Nanobody substitutions against a ubiquitin-like domain

The target, a ubiquitin-like domain-containing protein from Coriobacteriaceae: MAKVMFDVLLPSTGRHYDFWVPEDMPMQQVSQLVAEAMQVAEPDYYEAAPDAALMYVPTGEIQEPSATAAEIGFTDGDAFVLV

The starting nanobody: QVQLQESGGGLVQAGGSLRLSCAASGNPISLRDVGWYRQAPGKEREFVAAIFSGDFIAYADSVKGRFTISRDNAKNTVYLQMNSLKPEDTAVYYCASGGPKYWGQGTQVTVSS

Computed backbone of the complex, before any changes:
């Protein structure tokens, strides 16, 4: 399965995390999995919420829920903030 | 209940490689989430890498491009391949699962300069 690497900033820690995510997965699902994974990684600093989202840093936008990284054209190292 | 046992730690020169194993027994919750954490003397435990269902994978930025997590479901085992090791990677490495709720006892990794 082809994957793309997102560079995700967690504001509560000020740290960056690499997430290897399936490029054909809808971005709504990606956002929820990243939030759940971040809660596992940083249980003292982050609690996953149903409305968690990945904001793409260059545009400040949250992607359409059904769009995939492959369709949008994200590449390794694209920067996001987990909000 | 789940029991986790780490192995594969040791002493290695900077630039070297080690492969850690996390063998799970009991309920096969290793199919959901398994993470690696490390704790150096005098520091808080920190996240290293985790593998989740659907082979969704996360890494701390500090190990970017050097460490690879994988799993073998038939052996109920998760691996951490550590390449290009640095002295700052010296720590006790723990595997954990269930949120994490279940922790192994740890394996020492020492990287000499």
């Amino acid at each position: 399965m082809a994957k793309v690497m997102f560079d995700v900033l967690l504001p509560s820690t000020g740290r960056h995390y690499d997430f290897w995510v399936p490029e054909d997965m809808p971005m709504q699902q990606v956002s929820q999995l990243v939030a759940e994974a971040m809660q596992v990684a940083e249980p003292d600093y982050y609690e996953a919420a149903p409305d968690a989202a990945l904001m793409y840093v260059p545009t400040g936008e949250i992607q359409e829920p059904s769009a995939t990284a492959a369709e949008i054209g994200f590449t390794d190292g694209d920067a996001f903030v987990l909000v | 209940q789940v029991q986790l046992q780490e192995s594969g730690g040791g002493l290695v020169q900077a630039g070297g490689s080690l492969r850690l194993s996390c063998a799970a027994s009991g309920n096969p919750i290793s199919l959901r989430d398994v993470g690696w954490y490390r704790q150096a003397p005098g520091k808080e435990r920190e996240f290293v890498a985790a593998i989740f269902s659907g082979d969704f994978i996360a890494y701390a930025d500090s190990v970017k491009g050097r460490f690879t997590i994988s799993r073998d479901n038939a052996k109920n085992t998760v691996y951490l391949q550590m390449n290009s090791l640095k002295p700052e990677d010296t720590a006790v490495y723990y595997c954990a699962s269930g949120g994490p709720k279940y922790w192994g006892q740890g394996t020492q990794v020492t990287v000499s300069s």

Numbering is sequential along each chain, not an antibody scheme. The site combines a target strand, His16 to Pro22, with a helix carrying Leu33, Ala37 and Val40. The nanobody hydrogen-bonds to the strand backbone through Ile57, Tyr59 and Asp61, and sets Phe52 and Phe56 of CDR2 against the helix.

However plausible, all structures and binding effects here are computed, not measured. Substitutions are always in the nanobody, and each design is built on and compared with the reference, the best design so far.

1. Pro100 in CDR3 only grazes target Val40. Swap in Pro100Leu and the nanobody ends up a weaker predicted binder. No reliable pose emerges; proline's rigidity may matter more than its contact.

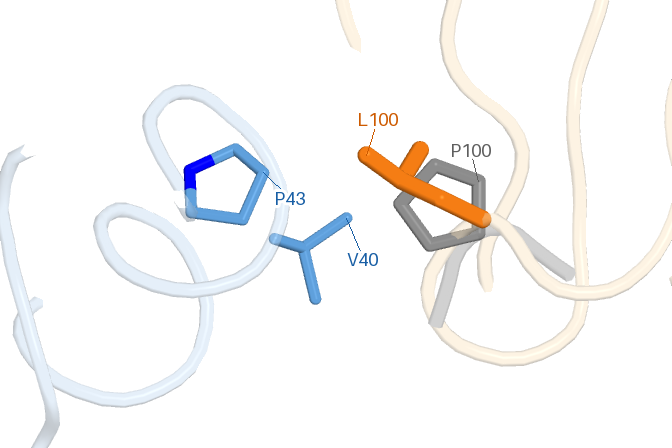
Pro100Leu near target Val40 and Pro43, with the old side chain gray, the new one orange and target residues blue. These views use one predicted model apiece and draw its polar contacts as dashes; some don't hold up in repeat predictions, and the text doesn't count them.

2. Phe52Ser, Ile57Arg and Tyr59Arg replace a contact with target Ala37 and Val40 and the residues pairing with the target backbone at Trp20 and Asp18. Predicted binding deteriorates, and the placement is uncertain. Lost nonpolar surface is a plausible cause.

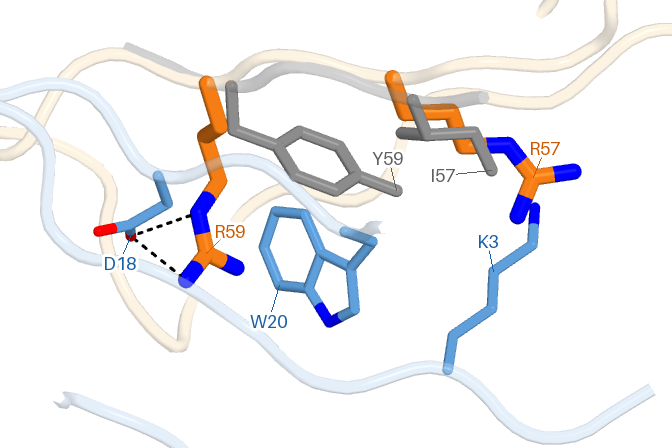
Tyr59Arg and Ile57Arg beside target Lys3, Asp18 and Trp20.

3. Phe56 sits between strand and helix, against target Phe19, Val21, Leu33, Val34 and Ala37. With Phe56Tyr, computed binding comes out far weaker, with no dependable pose. The only addition is a hydroxyl, which this greasy pocket probably can neither fit nor hydrogen-bond.

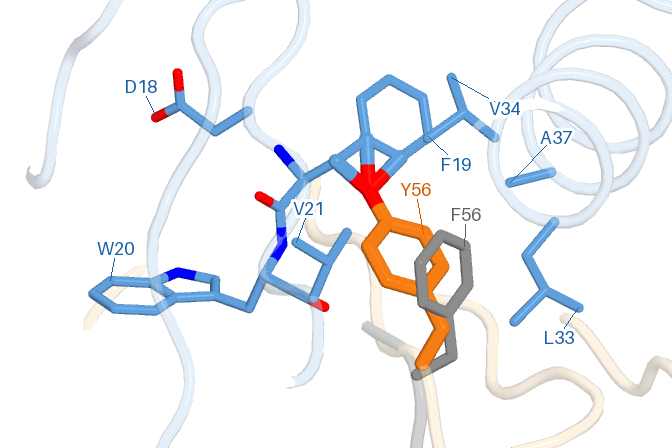
Phe56Tyr among target Phe19, Val21, Leu33, Val34 and Ala37.

4. Asp55 makes a backbone hydrogen bond to target Lys3, while Ile57 and Tyr59 run along the strand. Introduce Asp55Thr, Ile57Val and Tyr59Trp, and the nanobody is expected to bind more weakly. Without a trustworthy pose, the cause stays open.

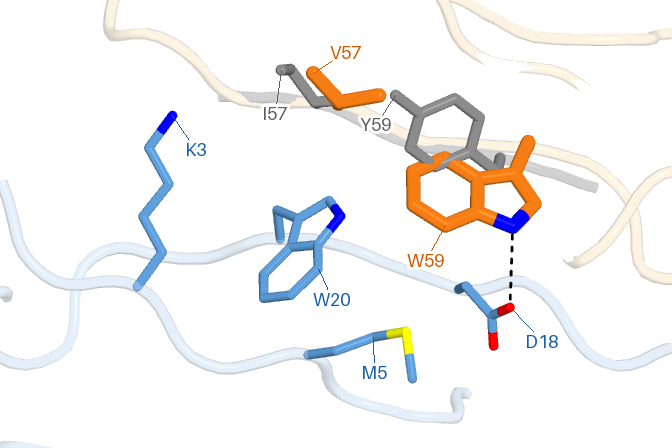
Tyr59Trp and Ile57Val near target Lys3, Asp18 and Trp20.

5. Phe56Met, Ile57Leu and Gly99Val change the pocket residue, the partner of target Trp20 and a CDR3 glycine brushing target Val40. Predicted binding remains comparable, so the starting design stays the reference. Met56 keeps the pocket contacts except Ala37, and Leu57 adds packing on Trp20. Val99 finds no steady partner, and Asp55 loses its bond to Lys3. The pocket apparently does not require an aromatic ring.

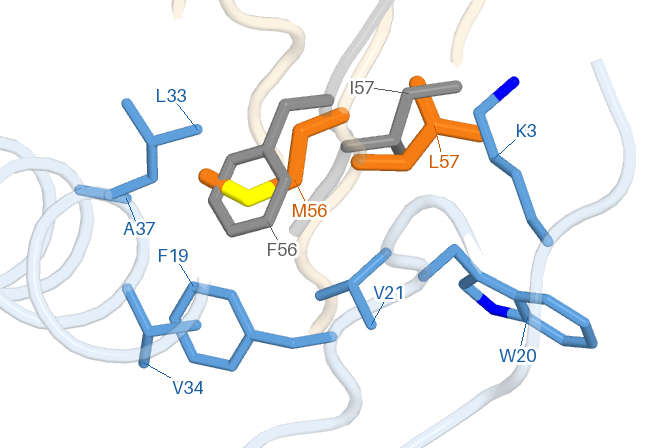
Phe56Met and Ile57Leu with target Phe19, Trp20, Val21 and Leu33.

6. Ala58 rests on target Phe19, next in line after pocket residue Phe56 and strand-paired Ile57. With Phe56Leu, Ile57Val and Ala58Pro, modelled binding comes out weaker, and the pose is unresolved. Proline is a suspect because it can distort a paired strand, but it is not tested alone.

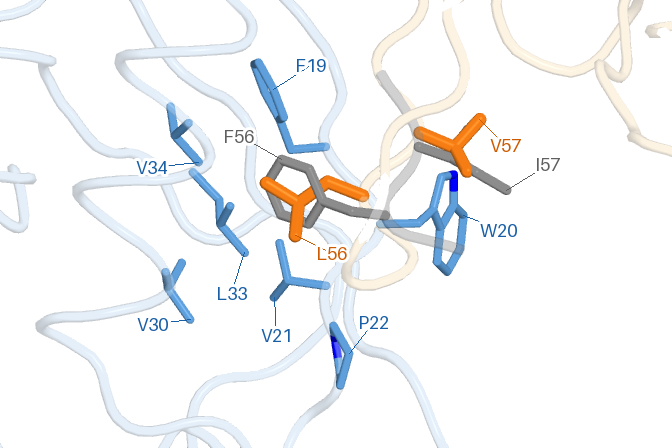
Phe56Leu and Ile57Val around target Phe19, Trp20, Val21 and Leu33.

7. Asp33 in CDR1 lightly touches target Val40, while Phe52 and Phe56 cover the helix. Put in Asp33Asn, Phe52Ala and Phe56Asn, and predicted binding ends up far weaker. No convincing complex forms, probably because much of the hydrophobic contact is gone.

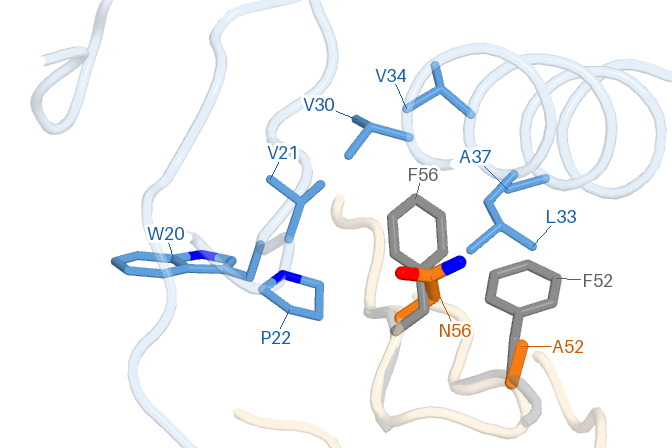
Phe56Asn and Phe52Ala laid onto the reference pose, near target Val21, Leu33 and Ala37.

8. Phe52His, Ala58Asp and Tyr59Phe alter residues lying on the target's helix, Phe19 and Trp20, respectively. Computed binding deteriorates sharply, leaving no reliable pose. Asp58 would put a charge against Phe19 and near the acidic Asp18, a likely penalty.

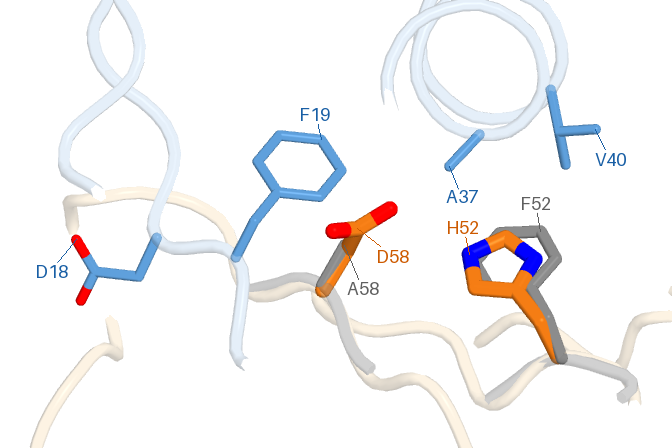
Phe52His and Ala58Asp laid onto the reference pose, by target Asp18, Phe19, Ala37 and Val40.

9. Phe52, Phe56 and Ile57 meet the target's helix, pocket and Trp20 backbone. With Phe52Leu, Phe56Leu and Ile57Leu, predicted binding comes out stronger, and this becomes the reference. Leu52 keeps target Ala37, Leu56 contacts Phe19, Val21, Val30 and Leu33, and Leu57 adds packing on Lys3 and Trp20. Elsewhere, binder Ser53 reaches target Leu33, Asp33 nears the like-charged Glu36, and Asp55 and Asp61 lose their bonds to Lys3 and His16. The leucines may fit better together, though none can be credited individually.

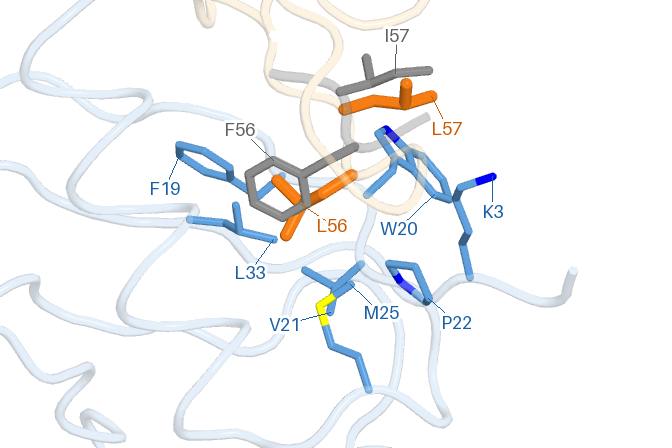
Phe56Leu and Ile57Leu against target Lys3, Phe19, Trp20, Val21 and Leu33.

10. Asp33 lies near target Glu36, Asp55 skims Lys3 and Trp20, and Leu57 packs on both. Swap in Asp33Ala, Asp55Phe and Leu57Gly, and the nanobody becomes a much weaker predicted binder with no settled pose. Glycine removes that packing and may loosen the strand, outweighing any relief of charge repulsion.

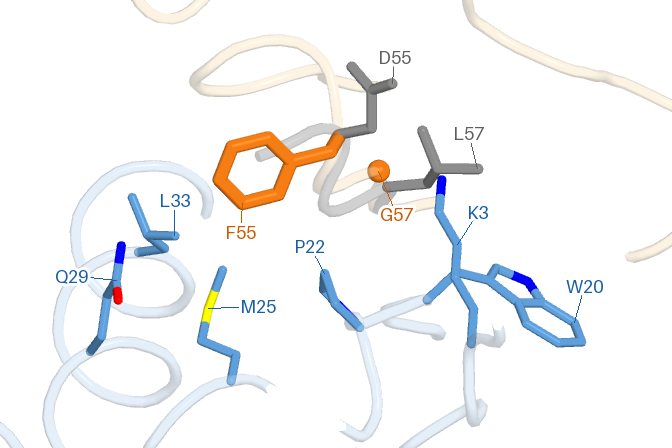
Asp55Phe and Leu57Gly near target Lys3, Trp20 and Pro22.

11. Leu56 occupies the pocket of target Phe19, Val21, Val30 and Leu33. After Leu56Trp, modelled binding deteriorates greatly and the pose is uncertain. Tryptophan is probably too large, consistent with tyrosine's result here.

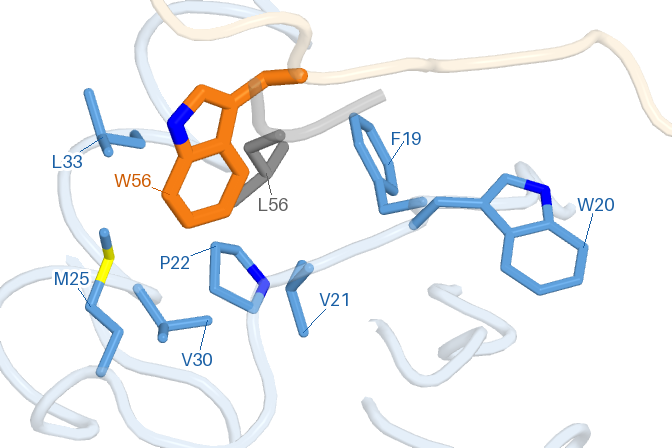
Leu56Trp amid target Phe19, Val21, Val30 and Leu33.

12. Gly54 in CDR2 makes only glancing contact with target Pro22 and Met25. With Gly54Tyr, predicted binding comes out far stronger, giving a new reference. The ring packs on target Met25 and Leu33, likely covering hydrophobic surface that glycine leaves open. Binder Asp61 regains target His16, Tyr59 packs on Asp18, and Asp33 no longer sits close to Glu36, although Ser53 loses its packing on Leu33.

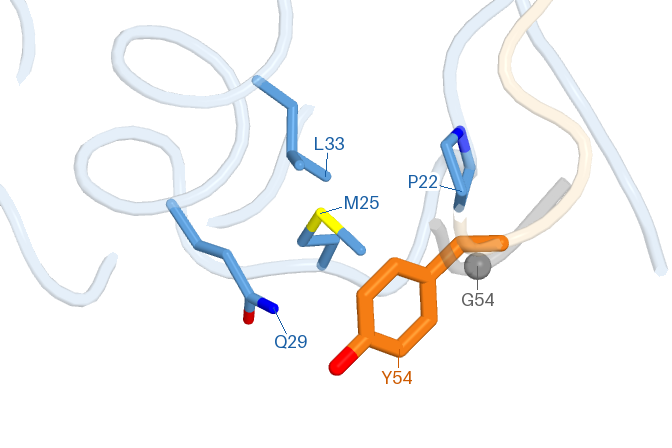
Gly54Tyr beside target Pro22, Met25, Gln29 and Leu33.

13. Asp33 and Gly99 graze target Val40, and Pro100 now packs on target Pro43. Make Asp33Asn, Gly99Phe and Pro100Asn, and the expected result is a weaker binder. Phe99 packs on Val40 and Asn100 hydrogen-bonds to its backbone, while Asn33 has no steady partner. These gains apparently do not repay the lost Pro43 contact or altered loop shape.

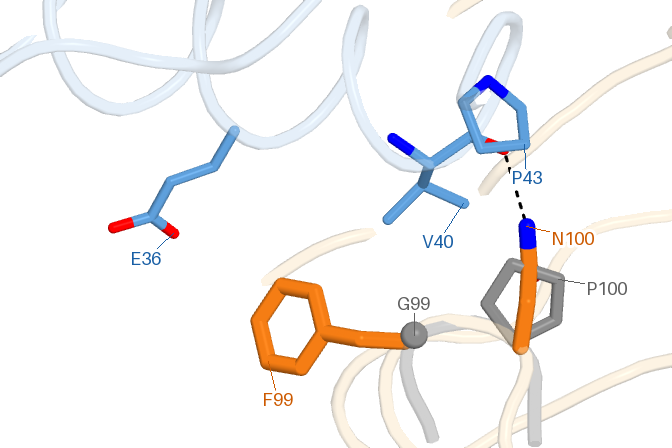
Pro100Asn and Gly99Phe near target Glu36, Val40 and Pro43.

14. Leu57Phe, Tyr59Arg and Gly99Pro replace both residues packing on target Trp20 and a glycine skimming Gln39 and Val40. Computed binding deteriorates. Phe57 keeps Trp20, Pro99 packs on Gln39, and Arg59 forms a salt bridge with Asp18 but leaves Trp20. Binder Tyr54 loses target Leu33, Leu56 trades Phe19 for Pro22, and Asp61 loses its His16 hydrogen bond. The salt bridge seemingly cannot offset this disturbed fit.

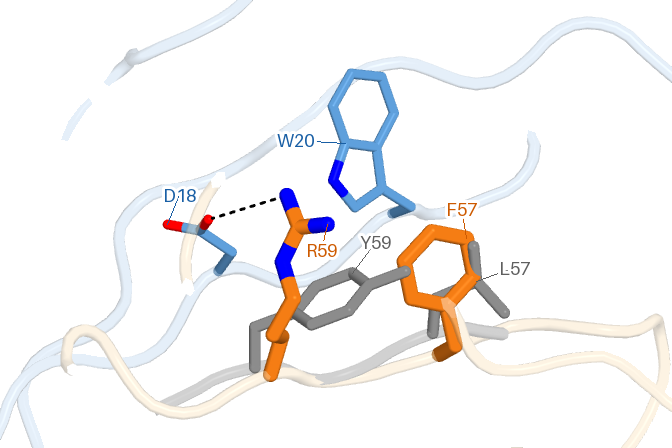
Tyr59Arg and Leu57Phe against target Asp18 and Trp20.

15. Ser53 brushes target Leu33, Leu56 fills the pocket, and Tyr59 covers target Asp18 and Trp20. With Ser53Ala, Leu56Asn and Tyr59Asn, predicted binding comes out far weaker. Ala53 changes little, Asn56 touches the pocket only loosely, and Asn59 gains a hydrogen bond to Asp18 but loses Trp20. New backbone bonds to target Lys3 also appear, yet the lost hydrophobic packing probably dominates.

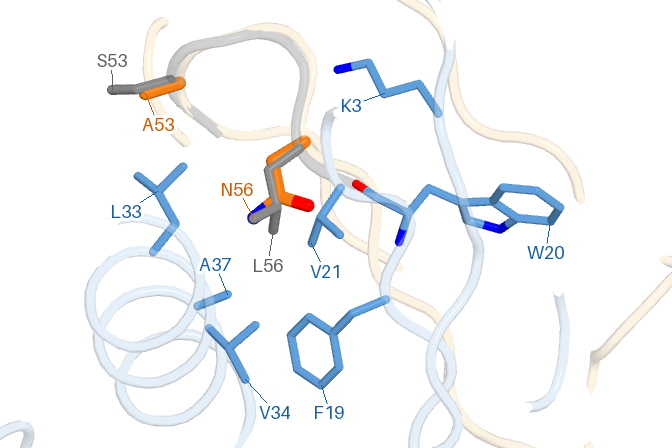
Leu56Asn and Ser53Ala near target Phe19, Val21 and Leu33.

16. Tyr54 lies on target Met25 and Leu33, Ala58 on Phe19, and Tyr59 on Asp18 and Trp20. Swap in Tyr54Arg, Ala58Asn and Tyr59Phe, and the nanobody ends up a far weaker predicted binder, without a credible pose. Placing polar groups at 54 and 58, against nonpolar surfaces, could explain it.

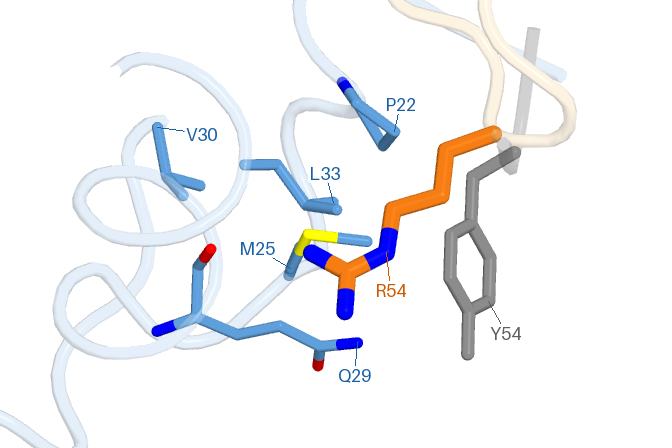
Tyr54Arg laid onto the reference pose, by target Pro22, Met25 and Leu33.

17. Pro100 rests against target Pro43. After Pro100Asn alone, modelled binding deteriorates. Asn100 again hydrogen-bonds to the target's Val40 backbone and gives up Pro43. Since leucine also fares worse here, proline's shape and stiffness seem to be what counts.

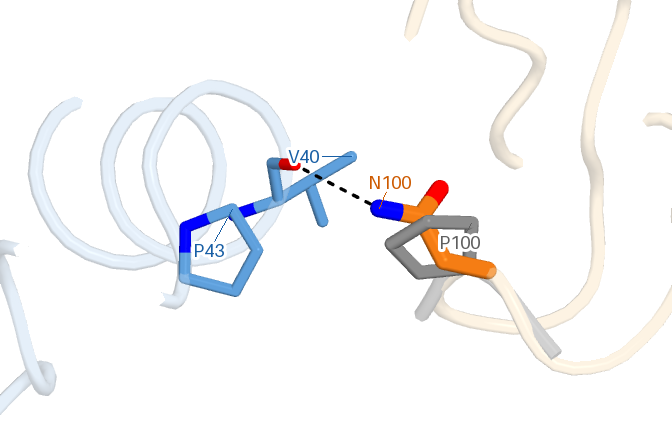
Pro100Asn with target Val40 and Pro43.

18. Leu52 touches target Ala37, Tyr59 covers Asp18 and Trp20, and Gly99 skims Gln39 and Val40. With Leu52Glu, Tyr59Asp and Gly99Arg, computed binding comes out far weaker, and no pose is reliable. Glu52 would put charge on a nonpolar patch, and Asp59 probably repels target Asp18.

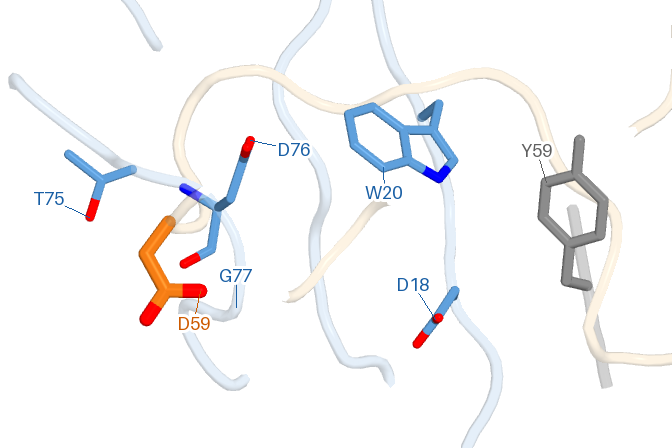
Tyr59Asp laid onto the reference pose, near target Asp18, Trp20 and Asp76.

19. Tyr54 spans target Met25 and Leu33. Introduce Tyr54Gln and the nanobody is predicted to bind far more weakly. Gln54 keeps Met25 but loses Leu33, suggesting that a broad ring is needed to cover both.

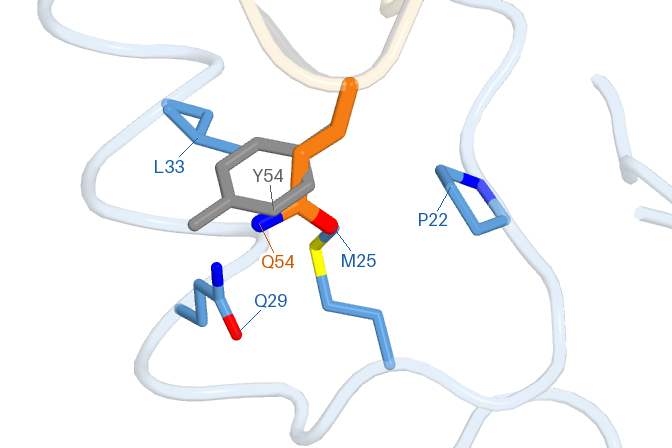
Tyr54Gln near target Pro22, Met25, Gln29 and Leu33.

The best overall is design 12, carrying Phe52Leu, Gly54Tyr, Phe56Leu and Ile57Leu. Its modelled interface is confident, and its predicted binding is far stronger than the starting nanobody's.

Final sequence: QVQLQESGGGLVQAGGSLRLSCAASGNPISLRDVGWYRQAPGKEREFVAAILSYDLLAYADSVKGRFTISRDNAKNTVYLQMNSLKPEDTAVYYCASGGPKYWGQGTQVTVSS

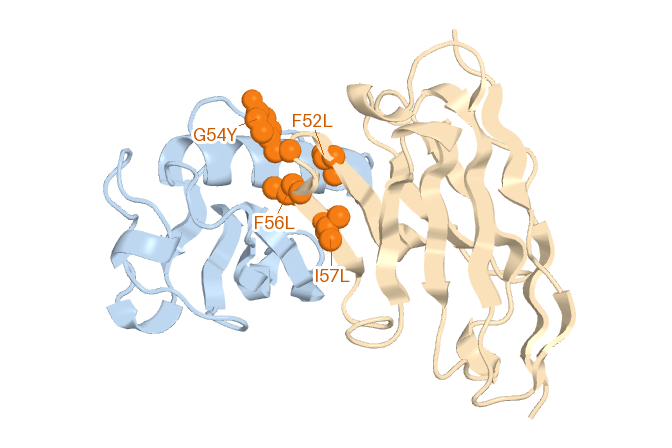
The final complex, with the target pale blue, the nanobody pale orange and side chains differing from the start as orange spheres.

For this target, the predictions favor backbone pairing along the strand through binder positions 57, 59 and 61, backed by hydrophobic packing. Position 56 needs a moderately sized nonpolar side chain for the pocket of target Phe19, Val21 and Leu33: leucine, phenylalanine and methionine appear compatible, whereas tyrosine, tryptophan and asparagine do not. Tyrosine at 54, covering target Met25 and Leu33, gives the clearest single predicted gain.

The favored supporting residues are Leu52 on target Ala37, Leu57 and Tyr59 on Trp20, a small Ala58 on Phe19, and Pro100 on Pro43. Of these, only Pro100 is tested alone. Framework Tyr37, Phe47 and Lys64 also contact the target but are never varied. The predictions argue against charged or polar groups at 52 and 58, proline or glycine within the paired strand, and trading hydrophobic packing for an extra hydrogen bond or salt bridge.